# Shaping a nanobody against a cold shock domain

A phenylalanine presents its ring from a strand of our target, a cold shock domain-containing protein from Piscirickettsiaceae. Two more phenylalanines share the site, bordered by basic residues and asparagines. The binder is a 113-residue nanobody. All structures and binding effects here come from computation, not measurement.

Target sequence: MKNMKFQGKVLNWNDEKGFGFVEPNGGGKRAFVHIKAFKPRSRRPVNGEIIVYELVQDNNNRYKAENIQFARDARHLKKRSQAKKRQSLG

Starting nanobody: QVQLQESGGGLVQPGGSLRLSCAASGTTLKNKELGWYRQAPGKERELVASIFPDGATQYAESVEGRFTISRDNVKNTLYLQMNSLKPEDTAMYYCRDEIDDSWGQGTQVTVSS

Computed backbone of the complex, before any changes:
Amino acid sequence: MKNMKFQGKVLNWNDEKGFGFVEPNGGGKRAFVHIKAFKPRSRRPVNGEIIVYELVQDNNNRYKAENIQFARDARHLKKRSQAKKRQSLG
Amino acid sequence: QVQLQESGGGLVQPGGSLRLSCAASGTTLKNKELGWYRQAPGKERELVASIFPDGATQYAESVEGRFTISRDNVKNTLYLQMNSLKPEDTAMYYCRDEIDDSWGQGTQVTVSS
């Protein structure tokens, strides 16, 4: 599915190795999370933090999260984009 | 060096059961994401079951309710209990250490009447 975003909670984060998992809100498949998949990459996740992400499958159909943002930052970035839109129109 | 060895495959009739084992050496299976995969002739390898560091499990829709993944930390062994087997479950079955990206050699499961 193109551009569908999911929301879920980070769990079992291994900060040394830069990976963990996401438990989706409302059910579905738990997915692997790597620190390099975060956009923007401004800070490290902690267990319990809510993220927004795209769910993909690799060549062996293992579930992975891509294009990850923190839910707090995603709301912030959305407000900036809307403000820029209004400025260019007005 | 991580080594994974599957066993327990074989020929069974539809409706039968098998338990696959994956013995590990050179690593511990405790607190890891591990998986069972299968590959039928002419098809892509597919994830069948996962167990996560916290002990949670998840399954492909095609096997949910029939297969159970489990881990024995004392024996350092991963299991797949397969019940109510169907001909479409026929495949080579592989265990995988998702953390070290290590695969076993596979064990054949054949379900035929």

Numbering is sequential along each chain, not by an antibody scheme. The starting design is our first lead, and each trial modifies the current lead.

Initially, binder E33 in CDR1 and F52 and P53 in CDR2 surround that ring, target F21. The binder's CDR2 also meets the target loop bearing K29 and R30, its CDR3 reaches target F19 and R62, and its framework residues Y37, L47 and W103 contact target N60.

## Trial 1

The replacements are F52→A/Y59→I/R96→L, and the predicted hold on the target is much looser. In the current lead, binder F52 rests against target F21 and R30, the Y59 backbone hydrogen-bonds to target K29, and R96 in CDR3 only grazes the target. The variant has no reliable docked arrangement. Losing the large ring is a plausible cause, but the three effects cannot be separated. The lead stays.

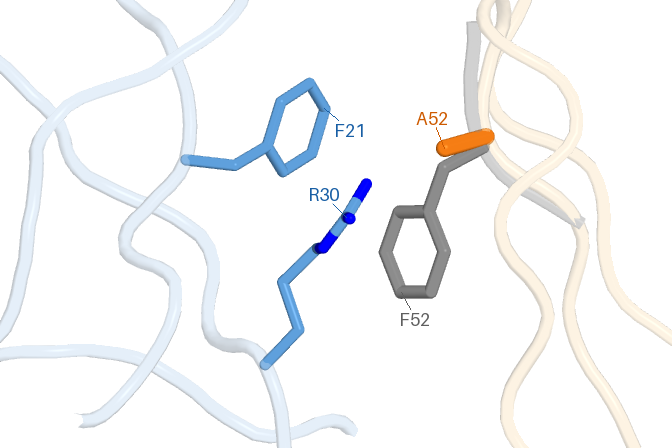
F52→A overlaid on the earlier pose beside target F21 and R30, with the old side chain gray, the new one orange and target residues blue. Here and below, any dashes link polar atoms that lie close in one sampled model; a bond that most other predictions lack is treated as absent in the text.

## Trial 2

Compared with the current lead, the E33→Y variant is predicted to bind better. The binder's glutamate touches target F21 and forms a salt bridge with target R62. Tyrosine gives up that bridge but lies against F21, F32 and R62 together, while binder E98 stops packing against R62. A broad ring probably suits this largely aromatic patch better than a carboxylate does. This variant becomes the lead.

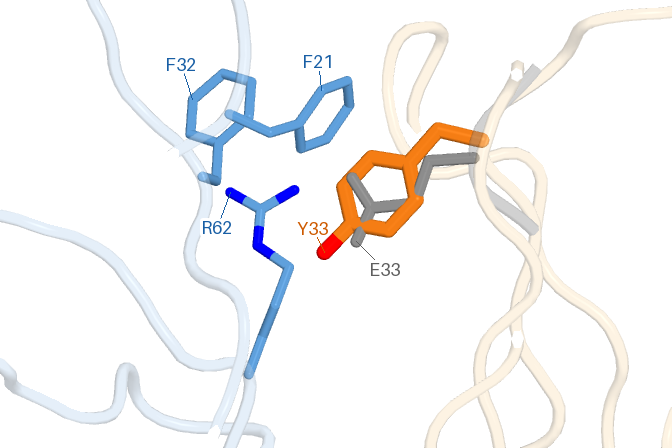
E33→Y with target F21, F32 and R62.

## Trial 3

Introducing F52→S/D54→Y/R96→K sharply lowers predicted affinity. In the current lead, binder F52 covers target F21 and R30, D54 in CDR2 touches target N12 and pairs with R30, and R96 sits near the similarly charged target R62. No dependable pose emerges for the variant. It removes both a ring and a negative charge from around R30, and either loss could matter. We keep the lead.

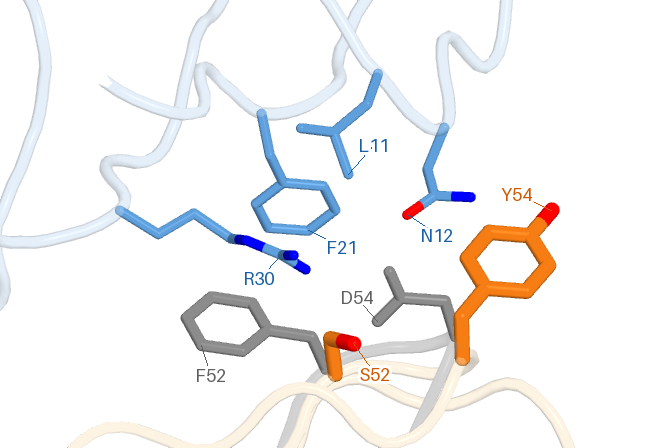
D54→Y and F52→S overlaid on the earlier pose, with target L11, N12, F21 and R30.

## Trial 4

With F52→Y/A56→G/Q58→E, all in CDR2, the modelled hold is far weaker. Binder A56 only brushes target R30, but Q58 lies along target K29 and R30 and hydrogen-bonds to the R30 backbone. The variant cannot be placed with confidence. Although these replacements look conservative, they add a hydroxyl beside target F21, loosen the binder's backbone and exchange an amide for a charge. None is carried forward.

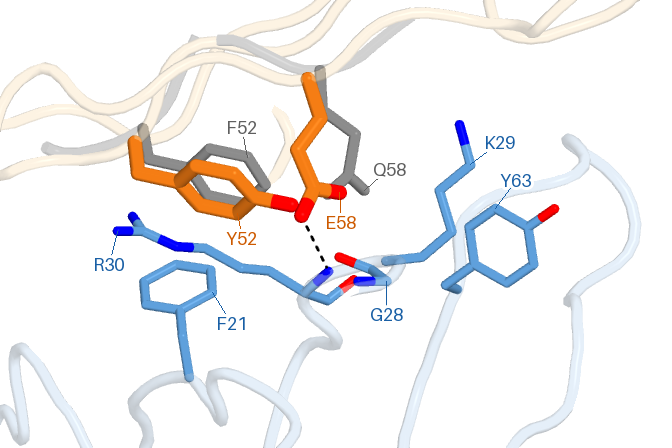
Q58→E and F52→Y near target F21, G28, K29, R30 and Y63.

## Trial 5

The P53→L variant is predicted to bind worse than the current lead. Leucine touches target F21 just as proline does, although neighboring binder D54 loses its contact with target N12. Proline restricts the backbone, so it may help shape CDR2 in a way that another hydrophobic residue cannot. P53 stays.

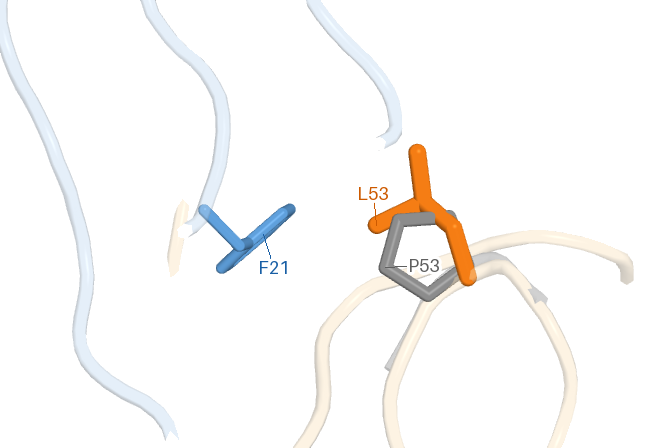
P53→L beside target F21.

## Trial 6

Introducing N31→I/F52→Y/Q58→D greatly reduces computed affinity. Binder N31 in CDR1 has no consistent target contact, whereas F52 and Q58 flank target R30. With no trustworthy pose for the variant, suspicion falls on the two interface positions, though an indirect effect of isoleucine remains possible. The lead is unchanged.

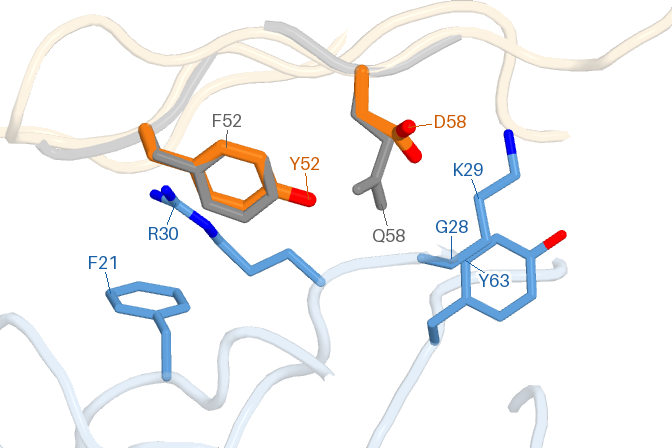
F52→Y and Q58→D overlaid on the earlier pose, with target F21, G28, K29, R30 and Y63.

## Trial 7

The replacement is E98→R, in CDR3, and the predicted grip is much looser. A salt bridge to target R62 gives way to two positive side chains close together, so repulsion is a likely cause. Elsewhere, binder Y37 leaves target N60, binder R96 is no longer close to R62, and binder P53 gains contact with target N12. The arginine is discarded.

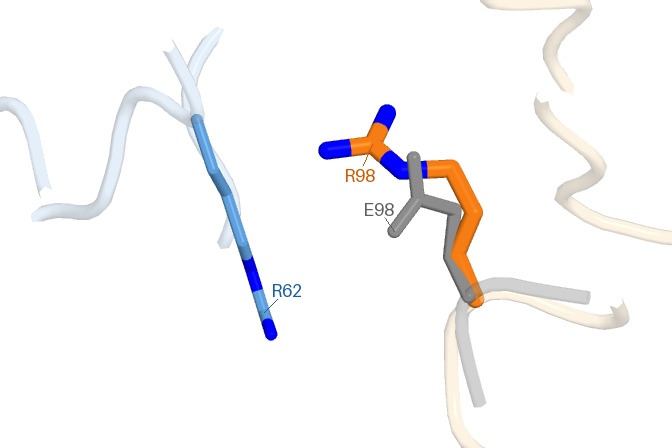
E98→R beside target R62.

## Trial 8

Set against the current lead, T28→N/F52→Y/Q58→D is predicted to bind far worse. Binder T28 in CDR1 makes no lasting target contact, and again no convincing pose is found. Trial 6 shares the two CDR2 replacements and the outcome, which points to disturbed contacts around target F21, K29 and R30 without apportioning blame. The lead stands.

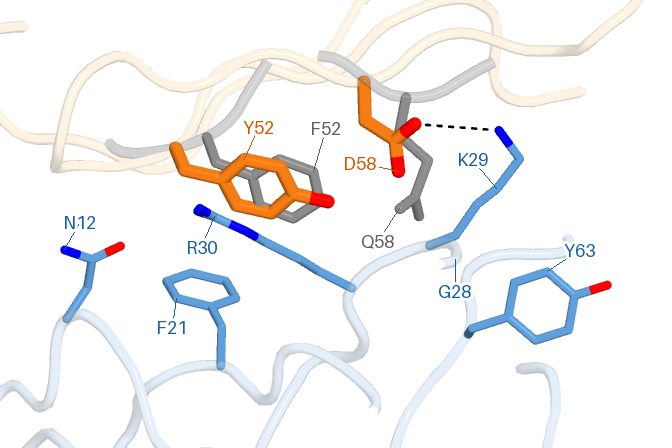
Q58→D and F52→Y with target N12, F21, G28, K29, R30 and Y63.

## Trial 9

Introducing Y33→D/Y59→R/I99→V lowers predicted affinity. Aspartate retains target F21 but loses F32 and R62. Valine in CDR3 retains target F19 but, unlike isoleucine, misses F32. Arginine preserves the backbone hydrogen bond to target K29.

Binder R45 and E46 gain hydrogen bonds to target N60 and N61, respectively, and contact with target N12 passes from binder D54 to P53. These gains apparently fail to offset the losses, notably at target F32. The lead remains.

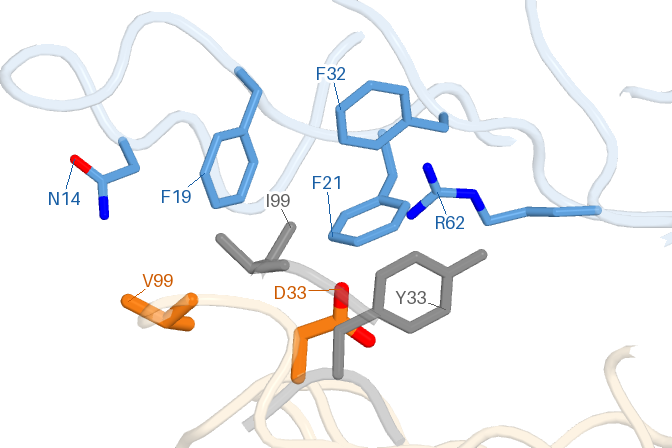
Y33→D and I99→V with target N14, F19, F21, F32 and R62.

## Trial 10

With D54→N alone, the computed hold is much weaker. The binder's aspartate touches target N12 and forms a salt bridge with target R30. Asparagine is nearly the same size but neutral, and the variant has no reliable pose. This close comparison suggests that the charge helps anchor CDR2. D54 is retained.

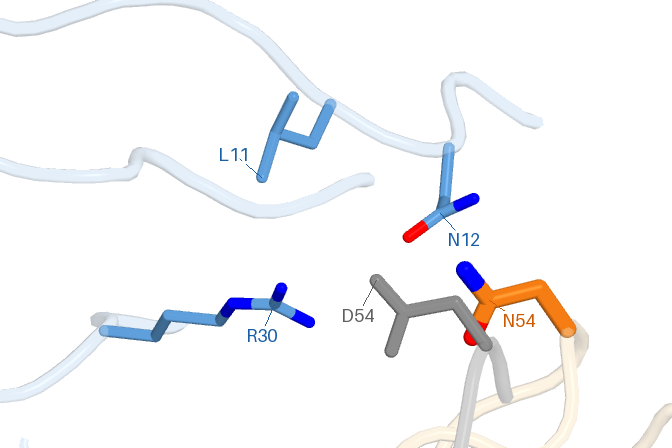
D54→N near target L11, N12 and R30.

## Trial 11

The Q58→D variant is predicted to bind far worse than the current lead. Aspartate only skims target K29 and R30, losing glutamine's packing and its hydrogen bond to the R30 backbone. An acid might seem attractive beside two basic residues, but reach and an amide's hydrogen bonding appear more useful here. This replacement could by itself account for trials 6 and 8, so those say little about tyrosine at binder position 52. Q58 stays.

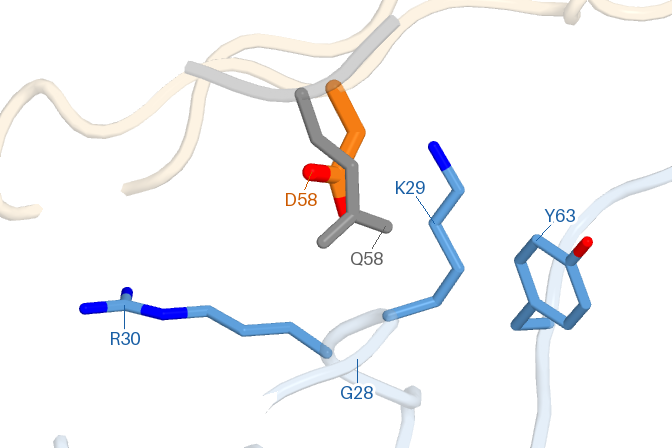
Q58→D with target G28, K29, R30 and Y63.

## Trial 12

Introducing Y33→S/P53→G/D54→K causes a large fall in predicted affinity. The binder gives up two side chains that touch target F21, and its acidic partner for target R30 turns positive. No credible pose results. Lost packing and charge repulsion may both contribute, and we keep the lead.

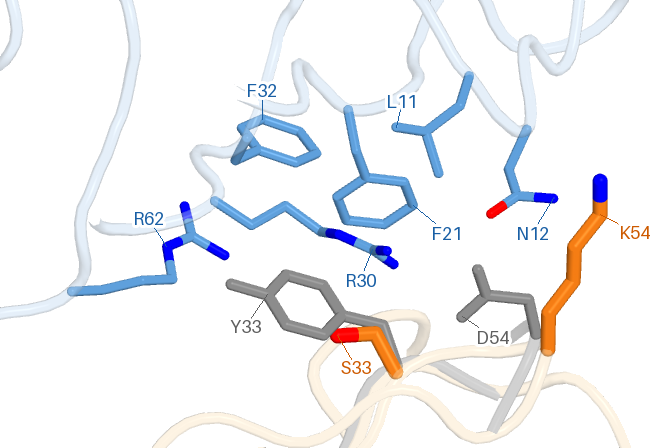
Y33→S and D54→K overlaid on the earlier pose, with target L11, N12, F21, R30, F32 and R62.

## Trial 13

The replacements are Y33→S/D54→E/I99→F, and the modelled grip is far looser. Serine touches target F21 but not F32 or R62. Glutamate keeps the salt bridge to target R30 but loses N12. Phenylalanine meets target N14 instead of F19 and F32, and binder P53 shifts from target F21 to N12. Preserving the charge pair seems insufficient when so much contact with the aromatic patch disappears. The lead is unchanged.

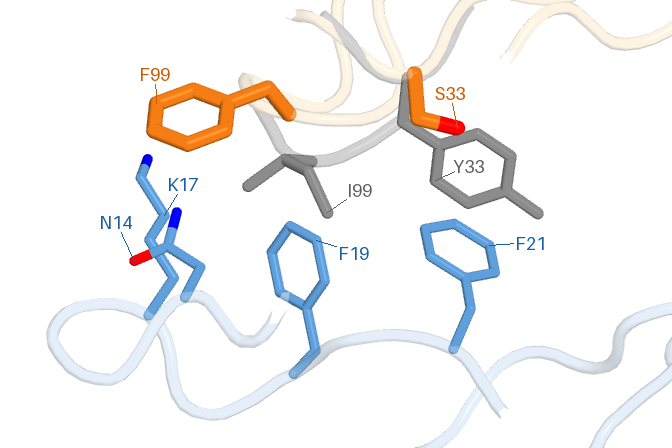
I99→F and Y33→S, with the old binder overlaid on the new pose, near target N14, K17, F19 and F21.

## Trial 14

Compared with the current lead, Y59→Q/E98→Q/D100→E is predicted to bind better. Binder Q59 keeps the backbone hydrogen bond to target K29. Q98 exchanges the salt bridge with target R62 for a hydrogen bond made through its own backbone. In CDR3, D100 has no steady partner, but the longer E100 forms a salt bridge with target K17.

That added reach may help, though no replacement is isolated. Read alongside trial 7, the result suggests that binder position 98 can do without a negative charge but tolerates a positive one poorly. All three replacements enter the lead.

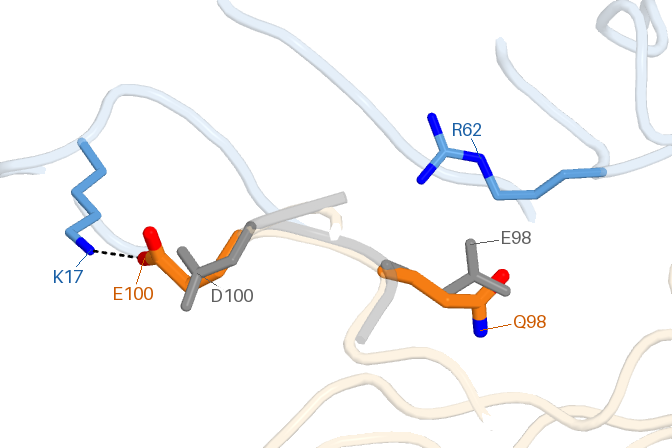
E98→Q and D100→E with target K17 and R62.

## Trial 15

Introducing Y33→L/D54→V/I99→L steeply lowers expected affinity, and the variant cannot be docked convincingly. The leucines alter both binder side chains that touch target F32, while valine cannot form a salt bridge with target R30. Given trial 10, losing that charge may be enough to explain the result. We keep the lead.

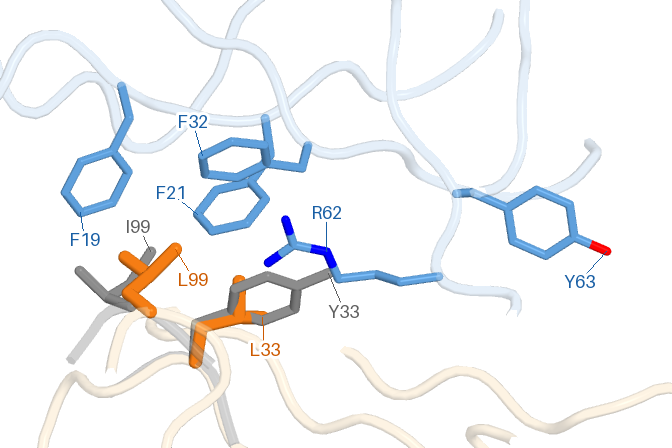
Y33→L and I99→L overlaid on the earlier pose, with target F19, F21, F32, R62 and Y63.

## Trial 16

With P53→G, the predicted hold is looser. The binder's proline rests on target F21, whereas glycine makes no consistent contact. Since leucine keeps that contact and also fares worse, proline probably contributes its compact shape or backbone restraint as well as packing. P53 remains.

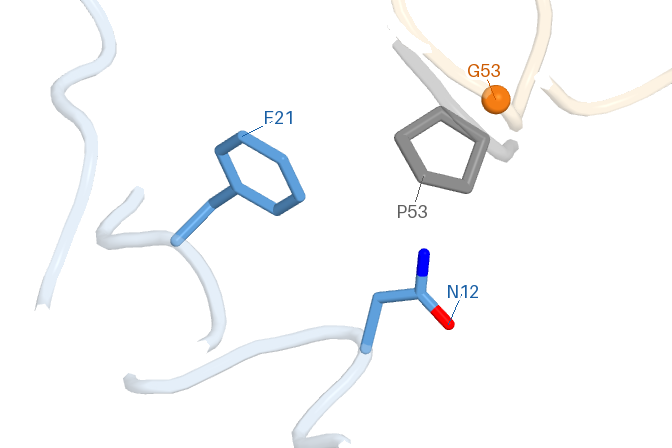
P53→G near target N12 and F21.

## Trial 17

The Y33→H/F52→K/Q58→F variant is predicted to bind far worse than the current lead, and it has no dependable pose. Histidine offers a smaller ring to target F21 and F32, lysine brings positive charge toward target R30, and phenylalanine cannot make glutamine's hydrogen bond to the R30 backbone. Any of these could hurt, and none is kept.

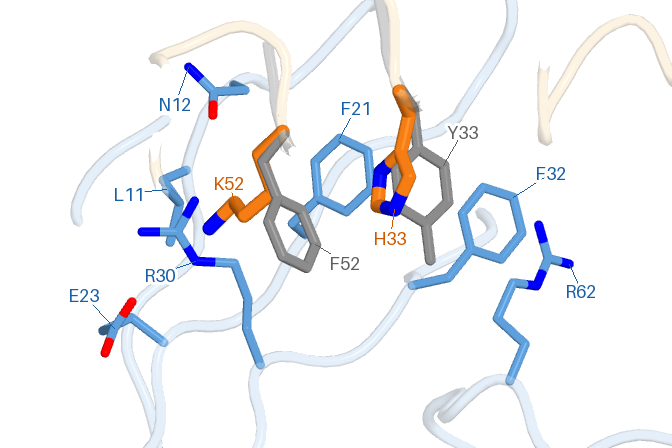
Y33→H and F52→K overlaid on the earlier pose, with target L11, N12, F21, E23, R30, F32 and R62.

## Trial 18

Introducing Y33→F/A56→P/I99→V greatly lowers modelled affinity. Phenylalanine retains tyrosine's contacts with target F21, F32 and R62, and proline sits more fully against target R30 than alanine does. Valine again keeps target F19 but loses F32. These contacts do not readily explain so large a drop; the missing hydroxyl or strain in CDR2 might contribute. The lead stays.

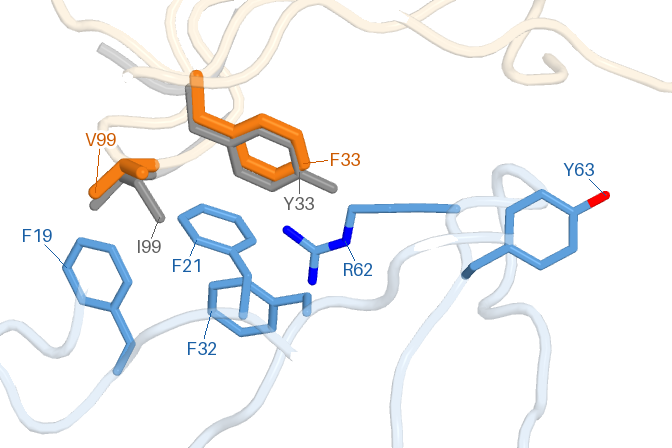
Y33→F and I99→V with target F19, F21, F32, R62 and Y63.

## Trial 19

The replacements are P53→T/Q98→E/I99→F, and the predicted hold is much weaker. Threonine only grazes target F21 and N12, and phenylalanine touches target F19 but misses F32. Glutamate restores the salt bridge to target R62 in place of the backbone hydrogen bond, and binder E46 gains a hydrogen bond to target N61. The polar gains apparently cannot make up for poorer packing. The lead is unchanged.

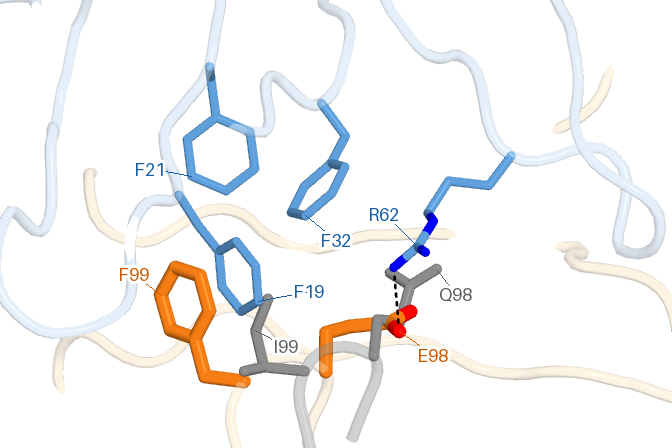
I99→F and Q98→E with target F19, F21, F32 and R62.

## What this target wants

The best design is the lead from trial 14, carrying E33→Y/Y59→Q/E98→Q/D100→E. It is predicted to bind far better than the starting nanobody, with a confidently modelled interface.

Final nanobody: QVQLQESGGGLVQPGGSLRLSCAASGTTLKNKYLGWYRQAPGKERELVASIFPDGATQQAESVEGRFTISRDNVKNTLYLQMNSLKPEDTAMYYCRDQIEDSWGQGTQVTVSS

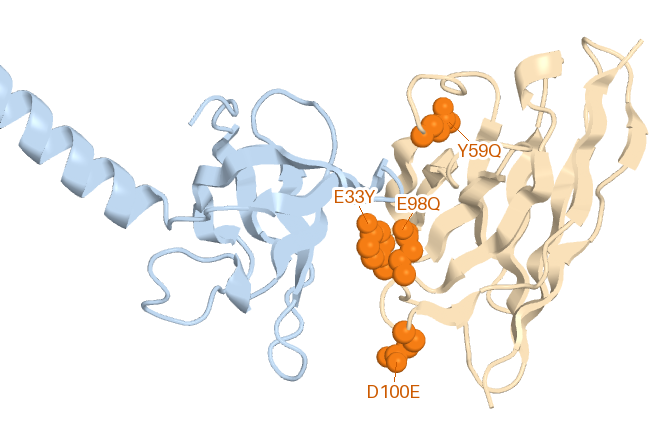
The final complex, with the target pale blue, the binder pale orange and side chains that differ from the start shown as orange spheres.

The predictions favor close coverage of the target's three phenylalanines. Tyrosine at binder position 33 spans target F21, F32 and R62, and proline at 53 is preferred to leucine or glycine. Binder F52 covers target F21 and R30, while binder I99 bridges target F19 and F32. Every variant altering either fares worse, although neither is changed alone.

At the target's K29 and R30, the predictions favor a negative charge at binder position 54 and glutamine at 58. Binder position 59 bonds through its backbone and keeps that bond with several side chains. The best CDR3 combines neutral Q98 beside target R62 with E100 reaching target K17, and framework Y37 and L47 support the interface at target N60.

The predictions argue against neutralizing binder D54, shortening Q58 to aspartate, placing arginine at 98 or surrendering contact with target F32. On this basic surface, an acidic side chain appears useful only where it reaches its partner without displacing better packing or hydrogen bonding.